# Reshaping a nanobody against a bacterial metal-binding protein

The starting design is a 119-residue nanobody with no settled way of sitting on its target, a bacterial metal-binding protein, so none of its contacts can be trusted. All structures and outcomes here come from computation, and none from experiment.

The target sequence, possibly a single domain: MHTCSHAVVGCMDFRIQKTVENLLEHLNIHQGTYDRVTCAGGAANVDQLKTHLGLSKKLHDSHTAVLSVHEDCGAGAKKEDLLKAAETARSLGFDPKLFYIKLDGTWEEVKAD

The starting nanobody: QVQLQESGGGLVQAGGSLRLSCAASGIIFSKTIVAWYRQTPGKQRERIAIIRLGGTIRYVDSVKGRFTISRDDAKNTMYLQMNSLIPEDTAVYYCNLAYNTPSGSEHFWGRGTQVTVSS

Here is the predicted structure of the unmutated complex.
């Protein structure tokens, strides 16, 4: 049985990948402990989010979803889309952690209250 | 308390060079994102150069090839080498640090240093 604790879902955009790696380090989420999903729009891509969180739960028993969208997204993702992404993640049994990624290498945590 | 102090500004002839410095205290400098901004009267501040975490450097087109951003973590100092200056480079230059925490990022600003390029 192989398992991981986290699923990480974000955009495929080449400008943000190192920033996401830095975020995971700040969250103490280490290599070998998460499934990684990148797609256009990141966590705002509802179909990809549902498919892959479902698989991550089913195959790897993951429980925490790190969900992001980013500034200047070519697929039109907005910070507010993270609220729906959180609802989707919860419906699949995940505890969502939400982040808005900026192109300067910084991020903002979004609260899903 | 985080403090930033710019130096090296002044008056220079077109075609000349200046080197700006920004010394930081009160922060773990090696964990910051460093950037230079400039502002002309009546316009918004513009980020002109940045070093991201991991070392990736970006410039706006108007300064590429003429300006070089750098950092010296042992001295808690970042620099902007400005070559081939033109009158359009006249502005107040600000250093900026961003520090990431799990919940978000904080930005810290210097007071600015004037650069004036005469024709």

Numbering runs sequentially along each chain rather than by an antibody scheme. Substitutions are always in the nanobody, and each variant is built on and compared with the incumbent, the best design so far.

## Leu53Tyr

Leu53, in CDR2, has no defined partner, and tyrosine offers a ring and a hydroxyl in its place. Against the starting design, this variant ties on predicted affinity. It finds no reliable placement either, so the start remains the incumbent.

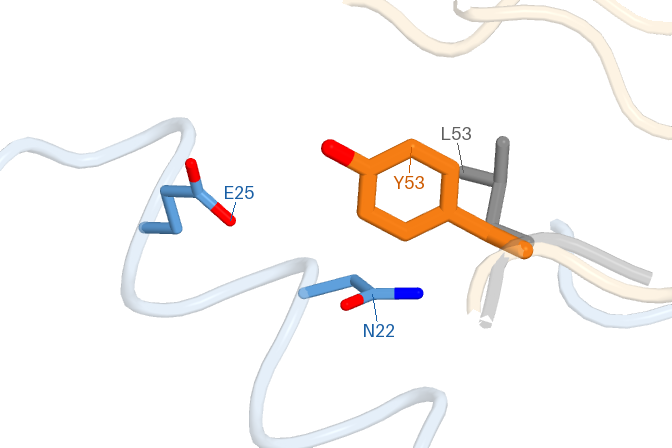
Leu53Tyr near target Asn22 and Glu25, with the old side chain gray, the new one orange and target residues blue. Each close-up shows one of several predicted models, with close polar atoms joined by dashes; the text follows the consensus of the predictions, so the two can differ.

## Tyr99Lys

Tyr99 in CDR3, also without known contacts, becomes a flexible cation. The binder is now expected to grip the target more loosely than the incumbent does. The complex stays ill-defined, so contacts offer no explanation.

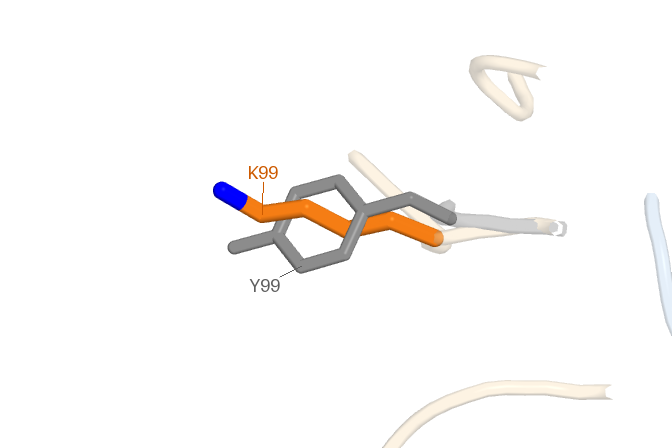
Tyr99Lys, with no target residue close enough to draw.

## Ile50Gly + Arg52Ser + Ser103Asn

Two large CDR2 side chains are cut back, and a CDR3 serine becomes an amide. This yields a binder predicted to hold less firmly, still without a clear docking mode. The loss cannot be assigned to any one substitution.

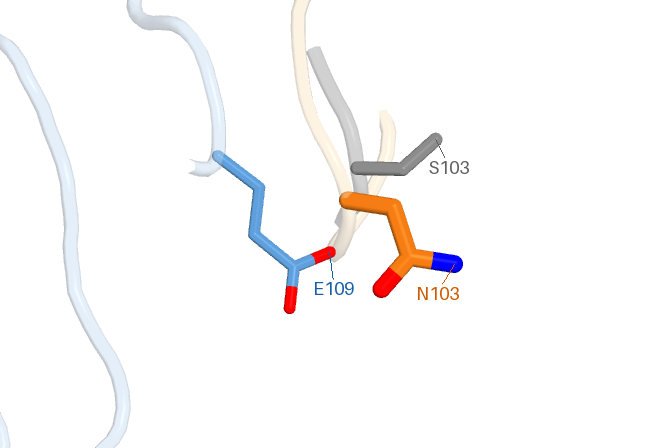
Ser103Asn with target Glu109.

## Ile33Leu

In CDR1, Ile33 becomes its isomer, which branches one carbon farther from the backbone. The prediction is a worse binder. Placement remains uncertain, but since size and hydrophobicity hardly change, shape may matter here.

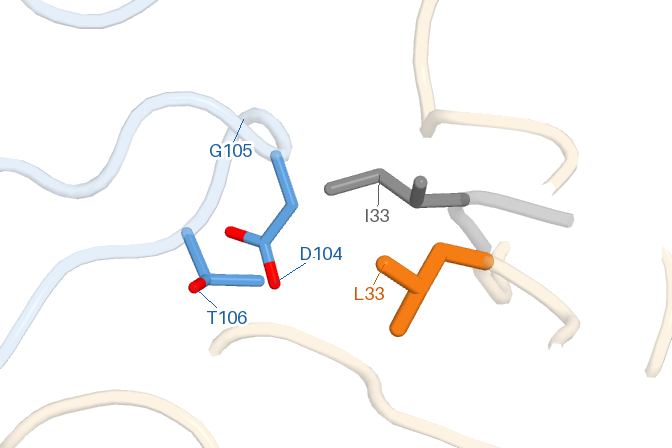
Ile33Leu with target Asp104, Gly105 and Thr106.

## Ser103Asp

This puts a negative charge on CDR3, where Ser103 has no established partner. When it is modelled, the complex is destabilized. Repulsion from acidic target residues is conceivable, though the geometry is too uncertain to show it.

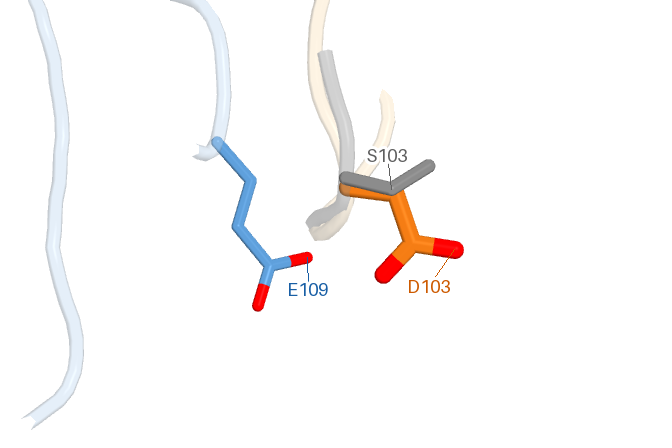
Ser103Asp with target Glu109.

## Leu53Tyr + Pro102Arg + Gly104Ser

The CDR2 tyrosine comes with replacements for a proline and a glycine in CDR3. Against the incumbent, the variant loses on predicted affinity and again fails to settle. Leu53Tyr alone is neutral, so suspicion falls on the CDR3 pair, where the original residues may support a particular turn.

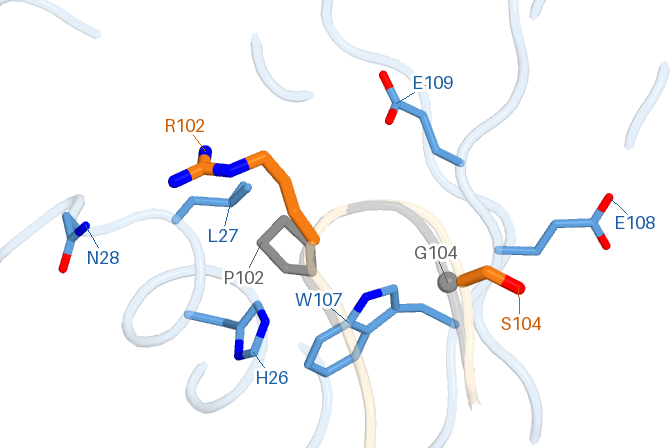
Pro102Arg and Gly104Ser with target His26, Leu27, Asn28 and Trp107 through Glu109.

## Arg52Leu + Leu53Ile + Ser105Thr

CDR2 gives up a positive charge, and both CDR2 and CDR3 gain a β-branched residue. The modelled grip is looser than the incumbent's. With no dependable interface before or after, the three effects cannot be separated.

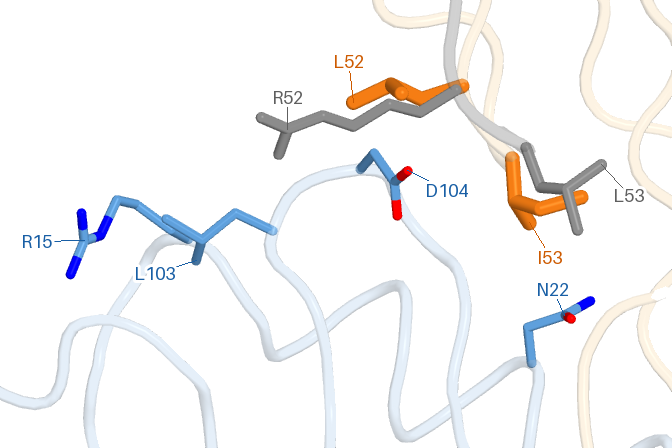
Arg52Leu and Leu53Ile with target Arg15, Asn22, Leu103 and Asp104.

## Arg52Leu + Arg58Asp + Tyr99Lys

Two CDR2 arginines become a leucine and an aspartate, while CDR3 takes a lysine. None of the old residues has a defined contact. The combination yields a binder predicted to grip more firmly, and it becomes the incumbent.

There is now an interface to read. Leu52 rests against Asp104 in a target loop, while CDR3 runs along the adjoining strand, from target Gly105 to Glu109, and reaches His26 on a target helix. Neither Asp58 nor Lys99 touches the target consistently, so any contribution is probably indirect, through charge or loop conformation. Tyr99Lys fares worse alone, and this variant does not tell us which substitution deserves the credit.

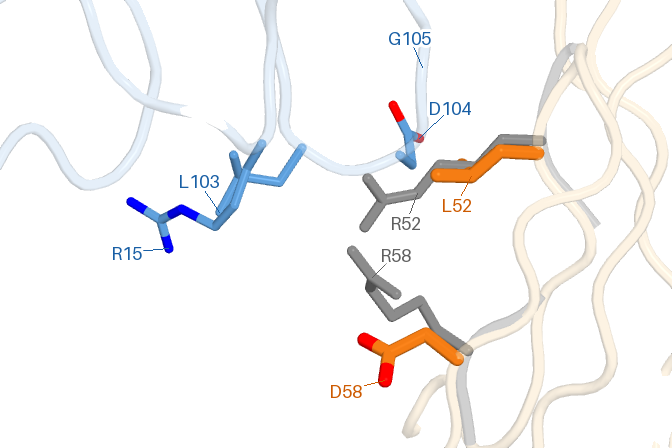
Arg52Leu and Arg58Asp with target Arg15, Leu103, Asp104 and Gly105.

## Asn100Lys + Gly104Ala + His107Tyr

All three lie in CDR3. Asn100 lies against target His26 and Trp107, hydrogen-bonding to His26 through its backbone and to the target Gly105 backbone through its side chain. The binder's Gly104 only brushes target Trp107 and Glu108, and its His107 grazes target Asp104 and Thr106.

The prediction is a far worse binder, with no reliable placement. Losing the well-connected asparagine is a plausible cause, though it is not isolated here.

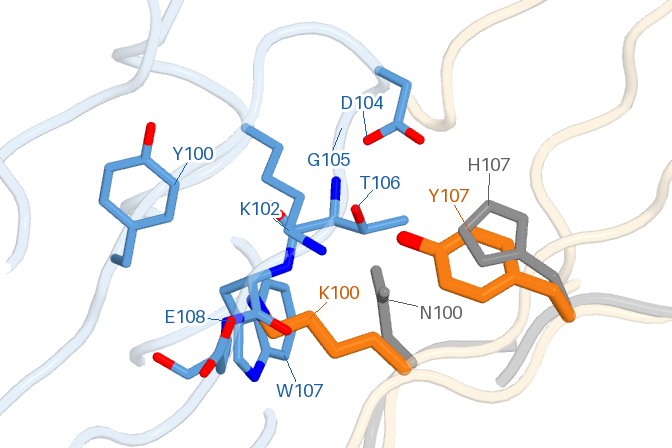
Asn100Lys and His107Tyr laid onto the incumbent's pose, with target Tyr100, Lys102 and Asp104 through Glu108.

## Ser103Tyr + Gly104Ala + His107Phe

The binder's Ser103 pairs backbone to backbone with target Glu109, while its Gly104 and His107 make only glancing contacts. With these replaced, the modelled complex is greatly destabilized and the docking mode dissolves. A main-chain bond needs no particular side chain, so the loop's shape may be what suffers. Gly104Ala is shared with the previous variant, which makes it a suspect without proving anything.

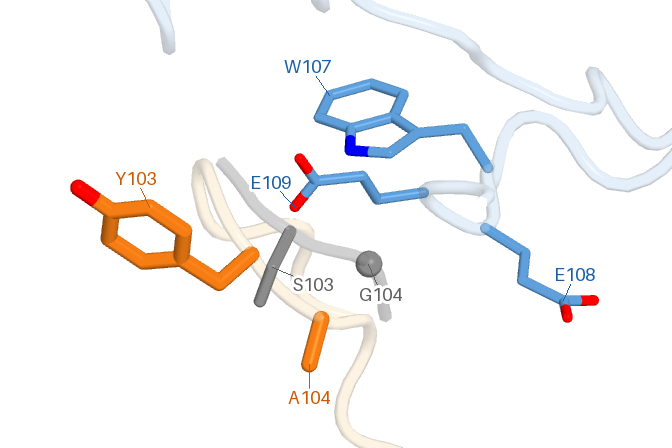
Ser103Tyr and Gly104Ala with target Trp107, Glu108 and Glu109.

## Ser105Thr

The binder's Ser105 sits against target Thr106, and threonine adds a single methyl group. Against the incumbent, the variant loses heavily on predicted affinity and no longer has a clear position on the target. The likely reading is that a branched side chain does not fit where CDR3 lies so close to the strand.

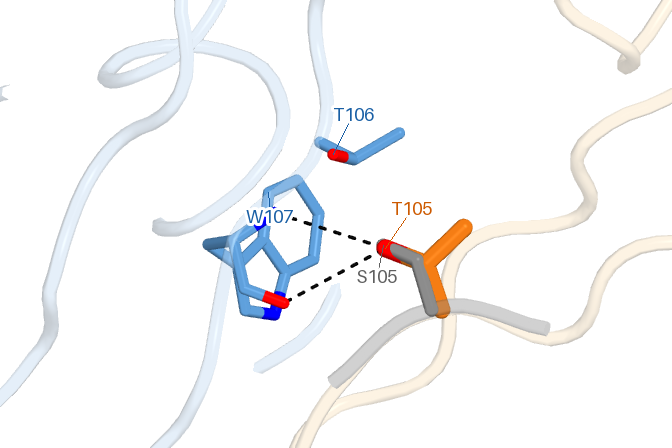
Ser105Thr with target Thr106 and Trp107.

## Ile50Met + Leu53Trp + His107Asp

Ile50 leans on target Asp104, Leu53 skims Lys18 and Asn22 on the target helix, and the binder's His107 lightly meets target Asp104 and Thr106. Once all three are changed, the binder is expected to grip far more loosely, and its placement becomes uncertain. An aspartate near target Asp104 could be repelled, or the tryptophan could be too bulky, but neither is tested alone.

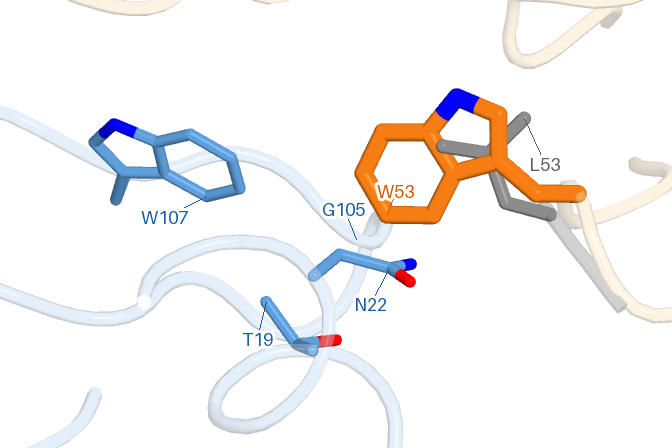
Leu53Trp laid onto the incumbent's pose, with target Thr19, Asn22, Gly105 and Trp107.

## Asn100Leu

Leucine is about the size of Asn100, which links target His26 to the strand at Gly105 and Trp107, but its side chain is nonpolar. The substitution yields a binder predicted to hold far less firmly, with no stable placement. Leucine cannot make the side-chain hydrogen bond to the target Gly105 backbone, which suggests that filling the space is not enough.

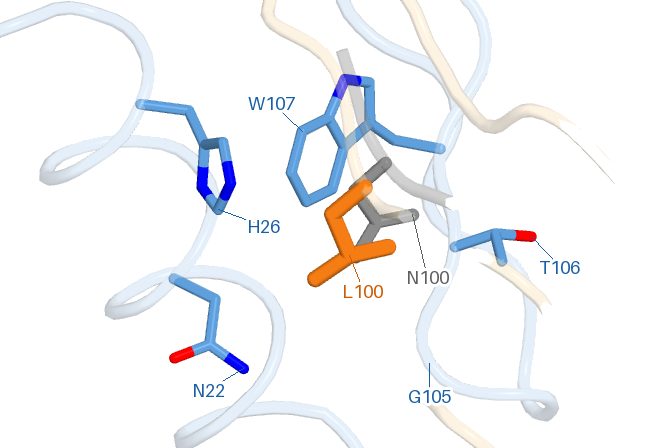
Asn100Leu with target Asn22, His26, Gly105, Thr106 and Trp107.

## Leu52Arg

Leu52, which rests on target Asp104, reverts to the original arginine while Asp58 and Lys99 stay. The prediction is a worse binder, although it still docks.

Arg52 keeps the contact with target Asp104 and adds a hydrogen bond to the target Leu103 backbone, but forms no salt bridge. That bond may not repay the cost of desolvating and ordering a long, charged side chain. Leucine therefore contributes to the earlier gain, while the other two substitutions together suffice for a defined interface.

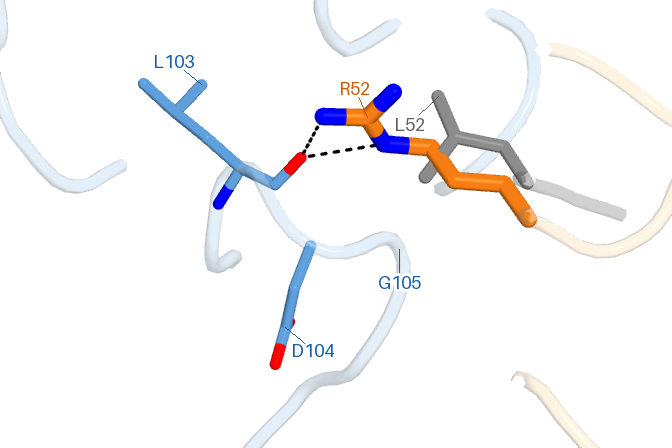
Leu52Arg with target Leu103, Asp104 and Gly105.

## Ile33Val

Ile33 in CDR1 covers target Gly105, and valine is one carbon shorter. When this is modelled, the complex is strongly destabilized and loses its defined arrangement. Glycine offers no side chain, so the binder probably has to reach all the way to the target backbone. Given the earlier loss with leucine, both the length and the branching of isoleucine appear to count.

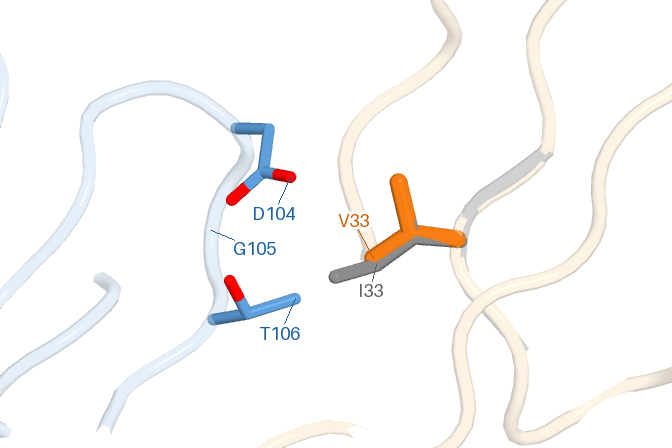
Ile33Val laid onto the incumbent's pose, with target Asp104, Gly105 and Thr106.

## Ser105Ala

Here the binder's Ser105, against target Thr106, loses its hydroxyl. The variant wins on predicted affinity and becomes the incumbent.

Ala105 touches the same threonine, so no new partner explains the gain. Serine makes no hydrogen bond to the target here, and removing its hydroxyl may ease crowding or spare a desolvation penalty. Alanine over serine over threonine is the order one would expect of a tight spot.

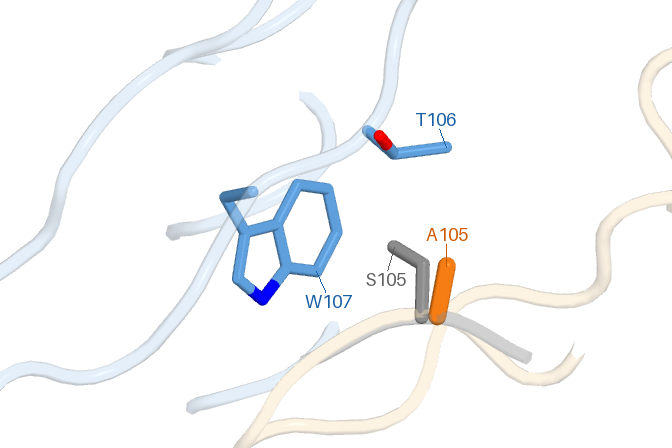
Ser105Ala with target Thr106 and Trp107.

## Leu53Tyr

Leu53 makes only marginal contact with target Lys18 and Asn22 in the incumbent. With tyrosine there, the binder is expected to grip more tightly, and this variant is carried forward.

Tyr53 lies against target Asn22 and hydrogen-bonds to Glu25, one helical turn along. Framework Arg47 also comes into contact with target Asp104. The ring plausibly spans a gap that leucine leaves, bringing a hydroxyl within reach of the carboxylate. The same substitution ties in the starting design, perhaps because it helps only once the rest of the binder holds it beside the helix.

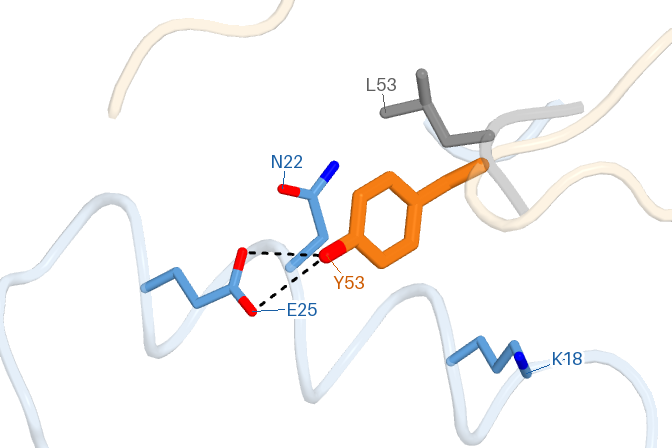
Leu53Tyr with target Lys18, Asn22 and Glu25.

## Leu52Ile + Pro102Gly + Gly104Tyr

Leu52 rests on target Asp104, Pro102 hydrogen-bonds through its backbone to target Trp107, and the binder's Gly104 brushes target Trp107 and Glu108. Changing all three yields a binder predicted to grip far less firmly.

It still docks, but differently. Ile52 moves to target Lys18 and Gly105, Gly102 keeps the backbone bond, and the new Tyr104 scarcely reaches target Trp107. Ile33 gains contact with target Thr106, while Tyr53 and Asn100 find new hydrogen bonds to target Asn22 and Trp107 respectively. However, three bonds from binder to target disappear: Tyr53 to Glu25, Asn100 to His26, and Thr101 to Trp107. The new arrangement seems a poor trade, though no single substitution can be blamed.

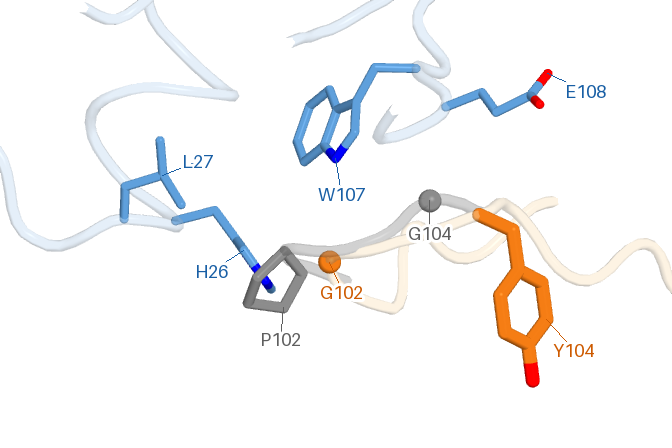
Pro102Gly and Gly104Tyr with target His26, Leu27, Trp107 and Glu108.

## Asn100Leu

With Ala105 and Tyr53 in place, Asn100 touches target His26, Thr106 and Trp107 and retains its hydrogen bonds to target His26 and Gly105. Leucine again gives a far worse predicted binder with no dependable placement. The gains elsewhere do not appear to make up for the missing amide.

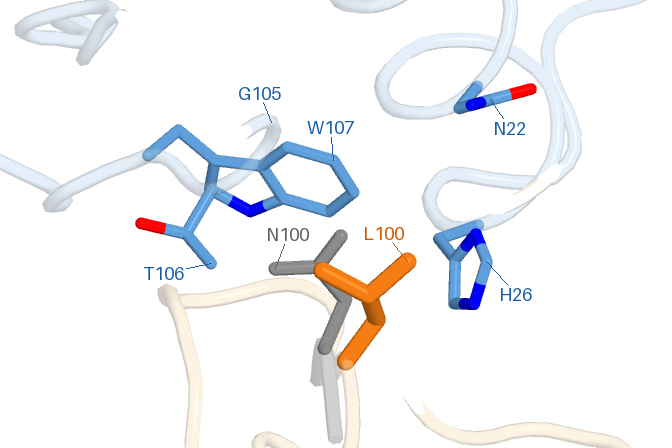
Asn100Leu with target Asn22, His26, Gly105, Thr106 and Trp107.

## What this target wants from a binder

The best design carries Arg52Leu + Leu53Tyr + Arg58Asp + Tyr99Lys + Ser105Ala. It is predicted to bind far better than the start, although its interface is modelled with only moderate confidence.

Its sequence: QVQLQESGGGLVQAGGSLRLSCAASGIIFSKTIVAWYRQTPGKQRERIAIILYGGTIDYVDSVKGRFTISRDDAKNTMYLQMNSLIPEDTAVYYCNLAKNTPSGAEHFWGRGTQVTVSS

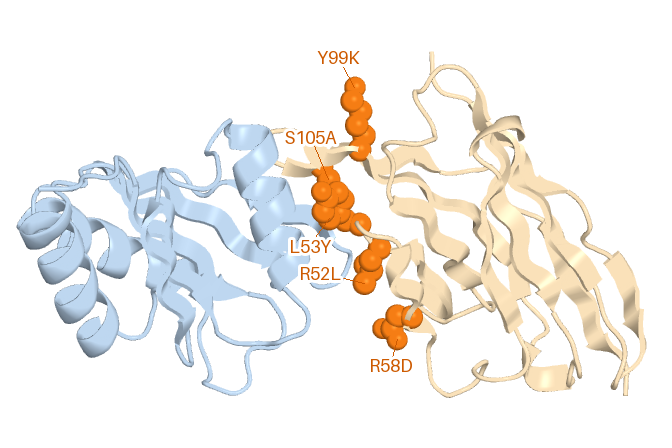
The whole final complex, target pale blue and binder pale orange, with side chains that differ from the start as orange spheres.

The predictions favor a CDR3 that follows the target strand from Gly105 to Glu109. The binder's Thr101 and Pro102 bond through their backbones to target Trp107, and Ser103 pairs with the target Glu109 backbone. Position 100 favors asparagine, whose small amide bonds to the strand as the residue bridges to target His26. Position 105 favors alanine, small and nonpolar against target Thr106.

Beside this, the models favor close packing, with Ile33 over target Gly105 and with Arg47, Ile50 and Leu52 around target Asp104. Despite that aspartate, leucine does better than arginine at 52. On the helix, tyrosine at 53 supplies a ring for target Asn22 and a hydrogen bond for target Glu25. Asp58 and Lys99 are worth keeping together, though their role is unexplained.

The predictions argue against leucine at 100, threonine at 105, and valine or leucine at 33. Every variant that replaces the binder's Pro102, Gly104 or His107 also loses, but always alongside other substitutions, so those warnings are less certain.